The target is a PRD domain-containing protein from Erysipelotrichaceae.

Target sequence: MLKERMDILQQASVISQEVSDYVKQVIDLLEPSFSEKESGMEMFTTHLAMATQRIINQDEVEQLDEAIWNDVLKSPCYDLAEQTFITIEEMAPCKFPEGEKRFLMMHLCNLHQ

Starting antibody Fv, numbered sequentially along each chain: VH: QVQLVQSGAEVKKPGSSVKVSCKASGGTLRTDIISWVRQAPGQGLEWMGWILISLGFTNYAQKFQGRVIITADESSNTAYMELNSLKSEDTAVYYCAKFPVNSDGTDEDPSGGALDIWGQGTMVTVSS VL: DIVLTQTPLSLPVSLGDQASISCRSSQSLLDTDGIDRFHWYLQKPGQSPKLLIYKVSNRFSGVPDRFSGSGSGTDFTLKISRVEAEDLGVYFCSQVSEGNKRTFGAGTKLELK

Computed backbone of the complex, before any changes:
Amino acid sequence: MLKERMDILQQASVISQEVSDYVKQVIDLLEPSFSEKESGMEMFTTHLAMATQRIINQDEVEQLDEAIWNDVLKSPCYDLAEQTFITIEEMAPCKFPEGEKRFLMMHLCNLHQ
Amino acid sequence: QVQLVQSGAEVKKPGSSVKVSCKASGGTLRTDIISWVRQAPGQGLEWMGWILISLGFTNYAQKFQGRVIITADESSNTAYMELNSLKSEDTAVYYCAKFPVNSDGTDEDPSGGALDIWGQGTMVTVSS
Amino acid sequence: DIVLTQTPLSLPVSLGDQASISCRSSQSLLDTDGIDRFHWYLQKPGQSPKLLIYKVSNRFSGVPDRFSGSGSGTDFTLKISRVEAEDLGVYFCSQVSEGNKRTFGAGTKLELK
């Protein structure tokens, strides 16, 4: 189901084949740890796909609300989420600017809860 | 069967803003992408941007970056397009249109991002 | 941005004529996955555009078989084998590029002589 969504997004050119393949690898990495978190995995993997495509296209992104980011920084899951982020970024076809990282970190903290 | 119903016509002064709504009926848009396309009188079609309603992700055409804000309210199946700092050349019919990104409905869907359902259009007139 | 150039801009016909509309892209639309994301829309007077042909040659549901699309890469053609009164209106070609970004041709008005 998660990989099928990536195929649909790729078919519509919302994401490129390169981005689709990257996110499918991340799905394979994370699914064993988050198999009980279908909704959170759907949100995170869709966000990751679109964020990666935005970065490749050099499209602008709105900044995450500072109050929300402060809540992310206080999460007891922050350190674990950041380790997951580092692993995912190492696999990526691009580096993630701070604005995109913050949105991804919000979703990763939710997954690790 | 999904239909897109847009808000009514508007007359605006230069420098003001307009916010057009696009409400889905007859189904859910939770994973659908809603695109905004405008047509000035006697002119062609111009893409403005899109939103994935359920997650609020947007992409804007470069021409409108900084002037357009596309938002959604998932609970009401409604997308909104706000265009700021209006000029007379912004006089146009504004359409919302969609294609599905739901994996459960892939068999009949046109692929390649083709816009298969369009709203009725909203005329926005900008005059001094 | 990818520019689509339609010819002719006006196409006067008699009912029963064949009609042919050309659309040329400023760069190849053939993606790395082998898909040309190129579509045709018809806008009848006083109506919204409606999808006619998707991915070059696929007729959308309810579109009569007198409509056919062809082409690849940079050159695309829409043909109507026998024009009927309901076919009159403005035909737009369109492309979808990475990030689901779109451009349209200027339109071809199919009208009675």

All structures and binding effects here are computed predictions, with no experimental measurements behind them.

Would mutating VL Glu98 to Tyr make a stronger or a weaker candidate for binding the target? Much stronger, the prediction says. This CDR-L3 residue keeps its backbone hydrogen bonds to target Ser13 and Asn57 and its packing against Ser16, and now also reaches Gln53. The broad ring probably covers this surface better than a charged carboxylate. VL Thr32 also gains a hydrogen bond to target Gln17. This mutant becomes the current lead.

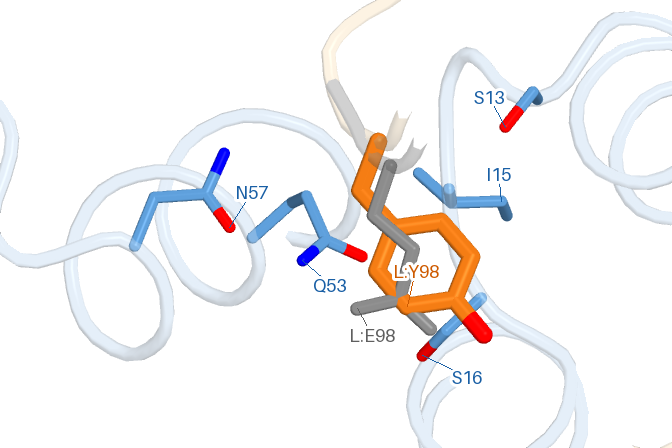
VL Glu98 to Tyr beside target Ser13, Ile15, Ser16, Gln53 and Asn57, with the old side chain gray, the new one orange and target residues blue. Throughout, dashed lines are the polar contacts of just the one model drawn; the discussion ignores those that don't recur across predictions.

Could VL Ser97 to Asn give the binder a tighter hold on the target? No, the predicted hold is looser. Both side chains only graze target Ser13, so the contacts do not explain the loss. Ser97 stays.

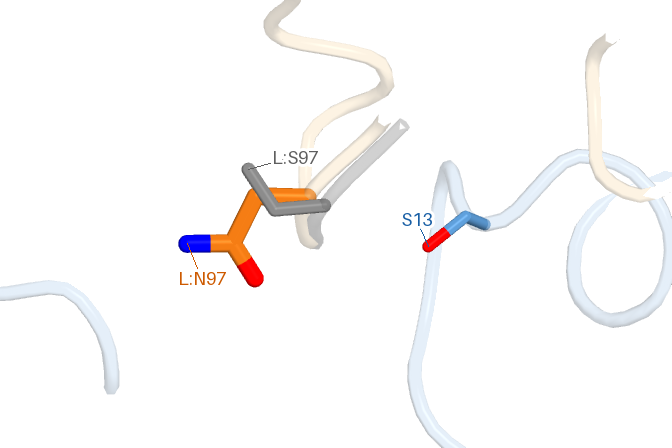
VL Ser97 to Asn, with target Ser13.

For binding to the target, is VH Asp109 to Ser an upgrade or a downgrade? Neither; it is modelled as a sideways move. This CDR-H3 position makes no lasting target contact with either residue, which may be why its charge matters little. The current lead is unchanged.

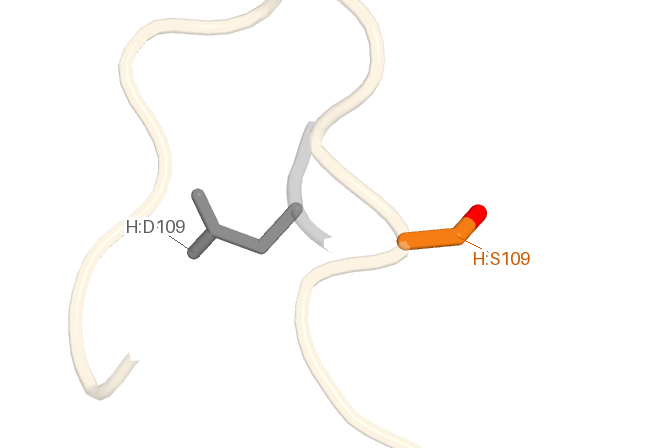
VH Asp109 to Ser, with no target residue close enough to draw.

Are VL Arg37 to Thr and VL Lys101 to Pro together likely to hurt the interaction? Yes, they are predicted to hurt it badly. In the current lead, Arg37 of CDR-L1 hydrogen-bonds to the backbone of target Gln10 and Gln11, while Lys101 of CDR-L3 forms a salt bridge with target Asp59. The mutant has no reliable pose, so its contacts are unknown. Losing these long, positive side chains is a plausible cause, but their effects cannot be separated. Both are retained.

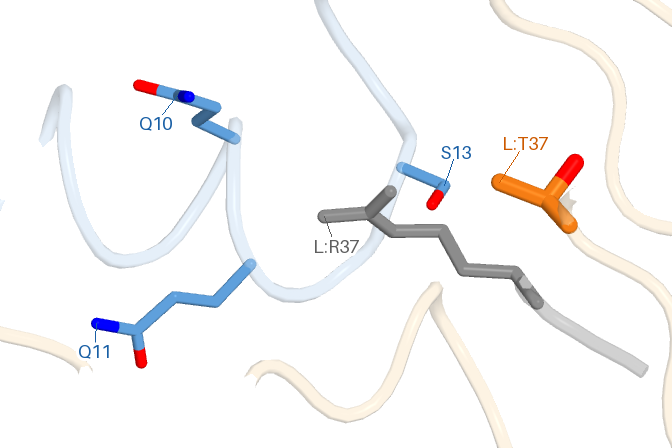
VL Arg37 to Thr, with target Gln10, Gln11 and Ser13.

Does pairing VL Tyr98 to Leu with VL Asn100 to Asp strengthen or weaken the complex? It greatly weakens the modelled complex. Leu98 still lies against target Ser13 and Ser16, but loses Gln53 and the hydrogen bond to Ser13. Asp100 gives up asparagine's hydrogen bond to the backbone of target Ala12 and brings a charge beside hydrophobic Val14. Either mutation could be responsible, and neither is kept.

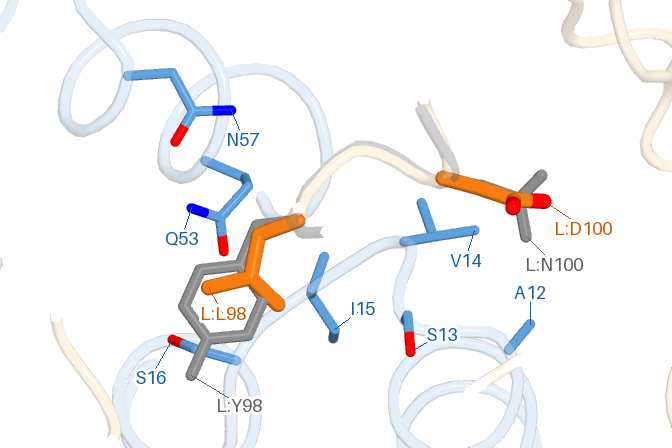
VL Tyr98 to Leu and Asn100 to Asp, with target Ala12 through Ser16, Gln53 and Asn57.

Would VL Ser97 to His with VL Asn100 to Val make a stronger or a weaker candidate? Far weaker, by prediction. His97 only brushes target Ser13, as serine does. Val100 keeps the backbone bond to target Ser13 and the packing on Val14 but lacks the bond to Ala12, and VH Trp50 loses touch with target Val14. A ring or a branched side chain may crowd this stretch of CDR-L3. The current lead stands.

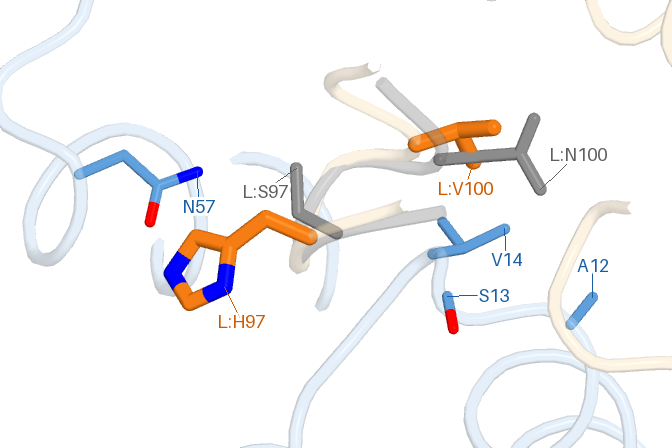
VL Ser97 to His and Asn100 to Val, with target Ala12, Ser13, Val14 and Asn57.

Could VH Val101 to Ile plus VL Asn100 to Ala tighten the hold? Yes, a tighter hold is expected. Ile101, in CDR-H3, loses valine's packing on target Ile8. Ala100 keeps the backbone bond to target Ser13 and the contact with Val14, so the missing bond to Ala12 appears dispensable. VL Arg37 shifts its hydrogen bonding from target Gln10 and Gln11 to Ser13, and VH Leu55 meets target Arg5. A small side chain may let CDR-L3 settle better, though neither mutation can take sole credit. Both enter the current lead.

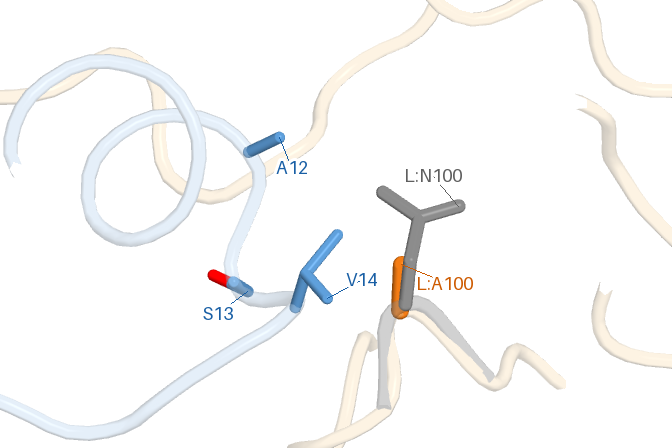
VL Asn100 to Ala, with target Ala12, Ser13 and Val14.

Is VL Val96 to Leu an upgrade or a downgrade for binding? A large predicted downgrade. Valine sits just at the edge of target Ala12 and Ser13, whereas leucine presses against Ser13 and the pose shifts. New contacts form, but VH Trp50 leaves target Met50, and VH Leu55 leaves target Glu42 and Met43. The longer side chain seems to lever CDR-H2 out of place. Val96 stays.

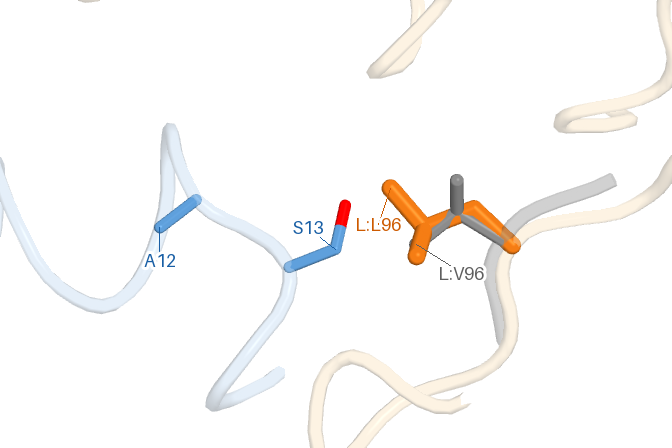
VL Val96 to Leu, with target Ala12 and Ser13.

Is VL Tyr98 to Glu likely to hurt the interaction? Yes, severely, according to the prediction. Glutamate still touches target Ser16 and Gln53 and keeps the backbone bond to Asn57, but loses the ring's packing on Ser13 and Ile15. Merely reaching Gln53 is evidently not enough; the breadth of the aromatic contact probably matters. Tyr98 remains.

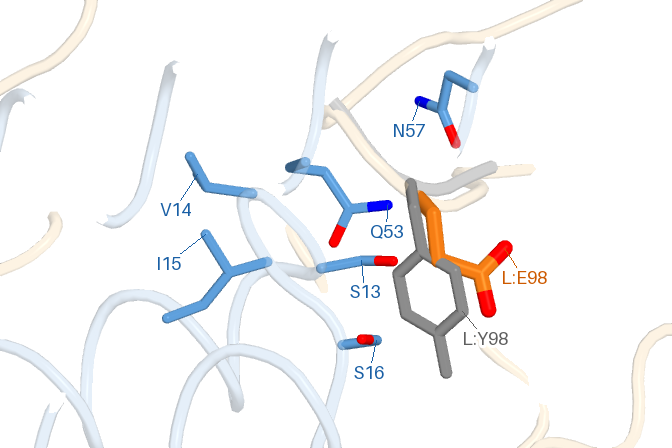
VL Tyr98 to Glu, with target Ser13 through Ser16, Gln53 and Asn57.

Does VH Thr106 to Asp with VL Gly99 to Leu strengthen or weaken the complex? It is computed to strengthen it. VH position 106 has no persistent target contact before or after. Leu99 preserves glycine's backbone bonds to target Ser13 and Val14 and adds packing on Gln53 and Arg54, whose long side chains offer nonpolar surface. In CDR-H3, VH Pro100 gains contact with target Ile8 and Gln11, and VH Ser111 bonds to the Gln11 backbone. Leucine looks the likelier contributor, but the two mutations arrive together. This is the new current lead.

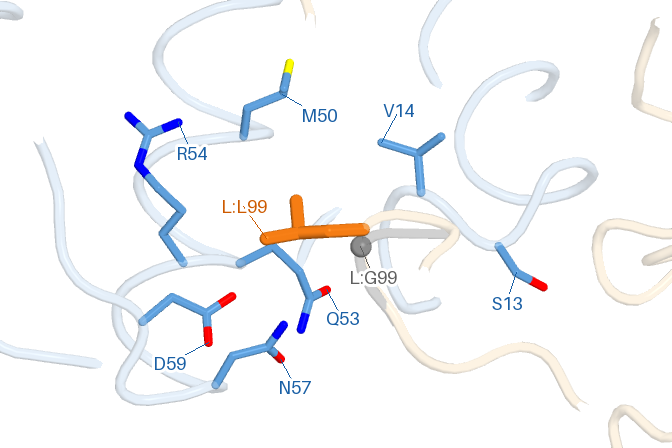
VL Gly99 to Leu, with target Ser13, Val14, Met50, Gln53, Arg54, Asn57 and Asp59.

Would VL Tyr98 to Arg make a stronger or a weaker candidate? Much weaker, the model suggests. Arginine touches target Ile15, Ser16 and Gln53 and bonds to the Ile15 backbone, but loses the Ser13 packing and the Asn57 bond. VH Pro100 also comes away from the target. With either charge faring poorly here, the site seems to prefer a neutral ring, and Tyr98 is kept.

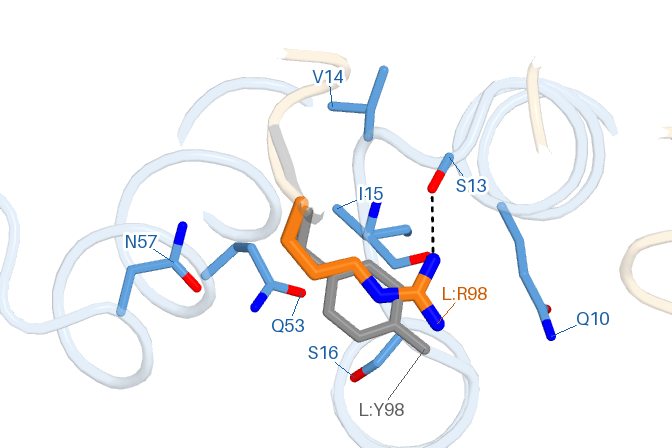
VL Tyr98 to Arg, with target Gln10, Ser13 through Ser16, Gln53 and Asn57.

Could VH Ser111 to Leu with VL Leu99 to Gly give a tighter hold? No, a looser one is predicted. Leu111 loses serine's hydrogen bonds to target Gln11, and Gly99 keeps its backbone bonds but has no side chain to lay against target Gln53 and Arg54. VH Pro100 loses its packing too. Either mutation could account for the decline, and the current lead is unchanged.

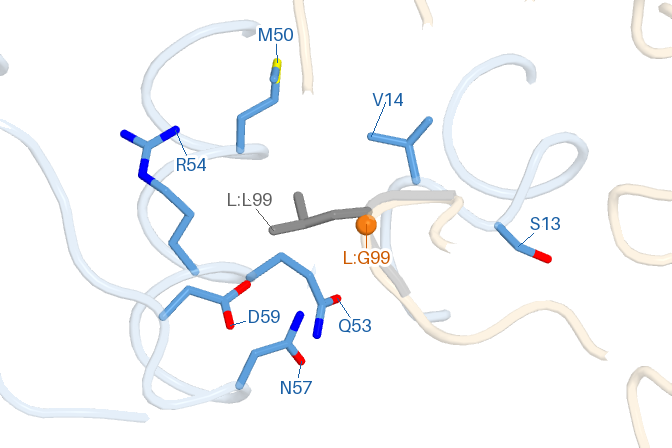
VL Leu99 to Gly, with target Ser13, Val14, Met50, Gln53, Arg54, Asn57 and Asp59.

Is VH Ile33 to Val with VH Asp107 to Gln an upgrade or a downgrade? A steep downgrade in predicted binding. In CDR-H1, Ile33 skims target Ile8, Leu9 and Ala12, while Val33 packs on Ala12. Gln107 loses the backbone bond that Asp107 makes to target Gln11. Other CDR-H3 residues move onto Gln11 as VH Pro100 leaves it, suggesting a rearranged loop that fits less well. Which mutation drives this is unclear, and both are dropped.

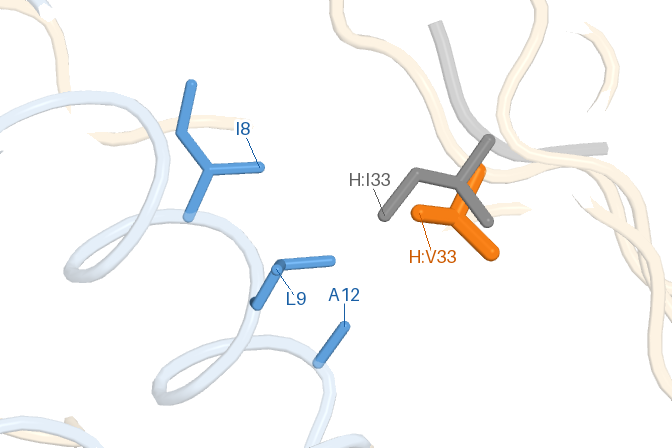
VH Ile33 to Val, with target Ile8, Leu9 and Ala12.

Is VL Leu99 to Thr likely to hurt the interaction? Yes, it is expected to. Threonine keeps the backbone bonds and the contact with target Gln53 but no longer reaches Arg54, and VH Pro100 again loses its packing. This single mutation supports the idea that leucine's nonpolar reach is useful, so Leu99 stays.

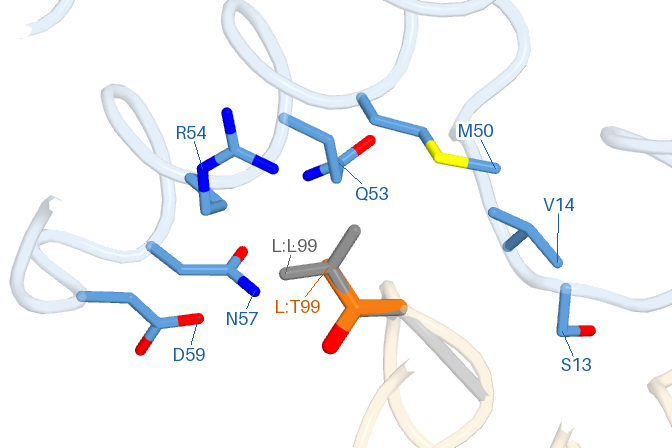
VL Leu99 to Thr, with target Ser13, Val14, Met50, Gln53, Arg54, Asn57 and Asp59.

Does VH Phe57 to His strengthen or weaken the complex? Neither, as far as the prediction can tell. In CDR-H2, histidine still packs on target Thr46, His47 and Met50, losing only Met43. A flat ring of either kind appears sufficient. The current lead keeps Phe57.

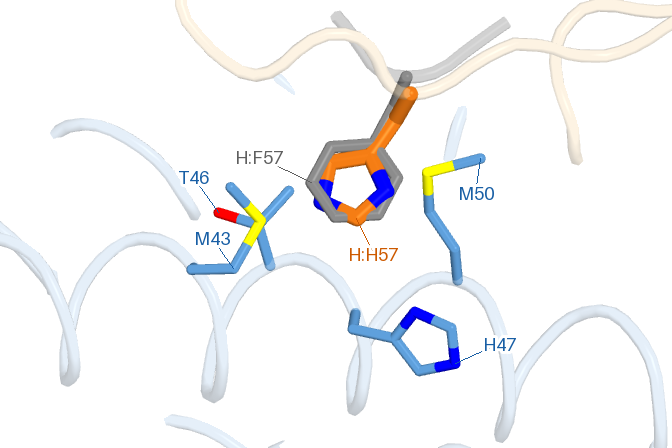
VH Phe57 to His, with target Met43, Thr46, His47 and Met50.

The best design overall carries VH Val101 to Ile and Thr106 to Asp, with VL Glu98 to Tyr, Gly99 to Leu and Asn100 to Ala. It has a confidently modelled interface and is predicted to bind far better than the starting antibody.

Final sequence: VH: QVQLVQSGAEVKKPGSSVKVSCKASGGTLRTDIISWVRQAPGQGLEWMGWILISLGFTNYAQKFQGRVIITADESSNTAYMELNSLKSEDTAVYYCAKFPINSDGDDEDPSGGALDIWGQGTMVTVSS VL: DIVLTQTPLSLPVSLGDQASISCRSSQSLLDTDGIDRFHWYLQKPGQSPKLLIYKVSNRFSGVPDRFSGSGSGTDFTLKISRVEAEDLGVYFCSQVSYLAKRTFGAGTKLELK

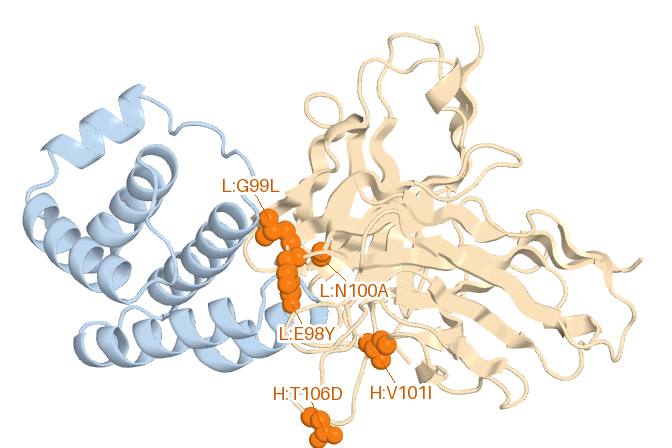
The whole final complex, with the target pale blue, the binder pale orange and side chains that differ from the start as orange spheres.

Against this target, the predictions favor a CDR-L3 whose backbone pairs with target Ser13 and Val14. They favor an aromatic ring at VL 98, spanning target Ser13, Ile15, Ser16 and Gln53, and a nonpolar side chain at VL 99 long enough to reach target Arg54. A small residue seems to suit VL 100, though it is never tested alone.

Around that core, the favored design keeps VL Arg37 near target Ser13 and VL Lys101 opposite target Asp59. VH Trp50, Leu55 and a ring at VH 57 cover the target helix bearing Met43, Thr46 and Met50, while VH Pro100, Asp107 and Ser111 gather around target Gln11. The predictions argue against charge at VL 98, larger side chains at VL 96 or 97, shorter ones at VL 99, and new contacts that come at the cost of this pose.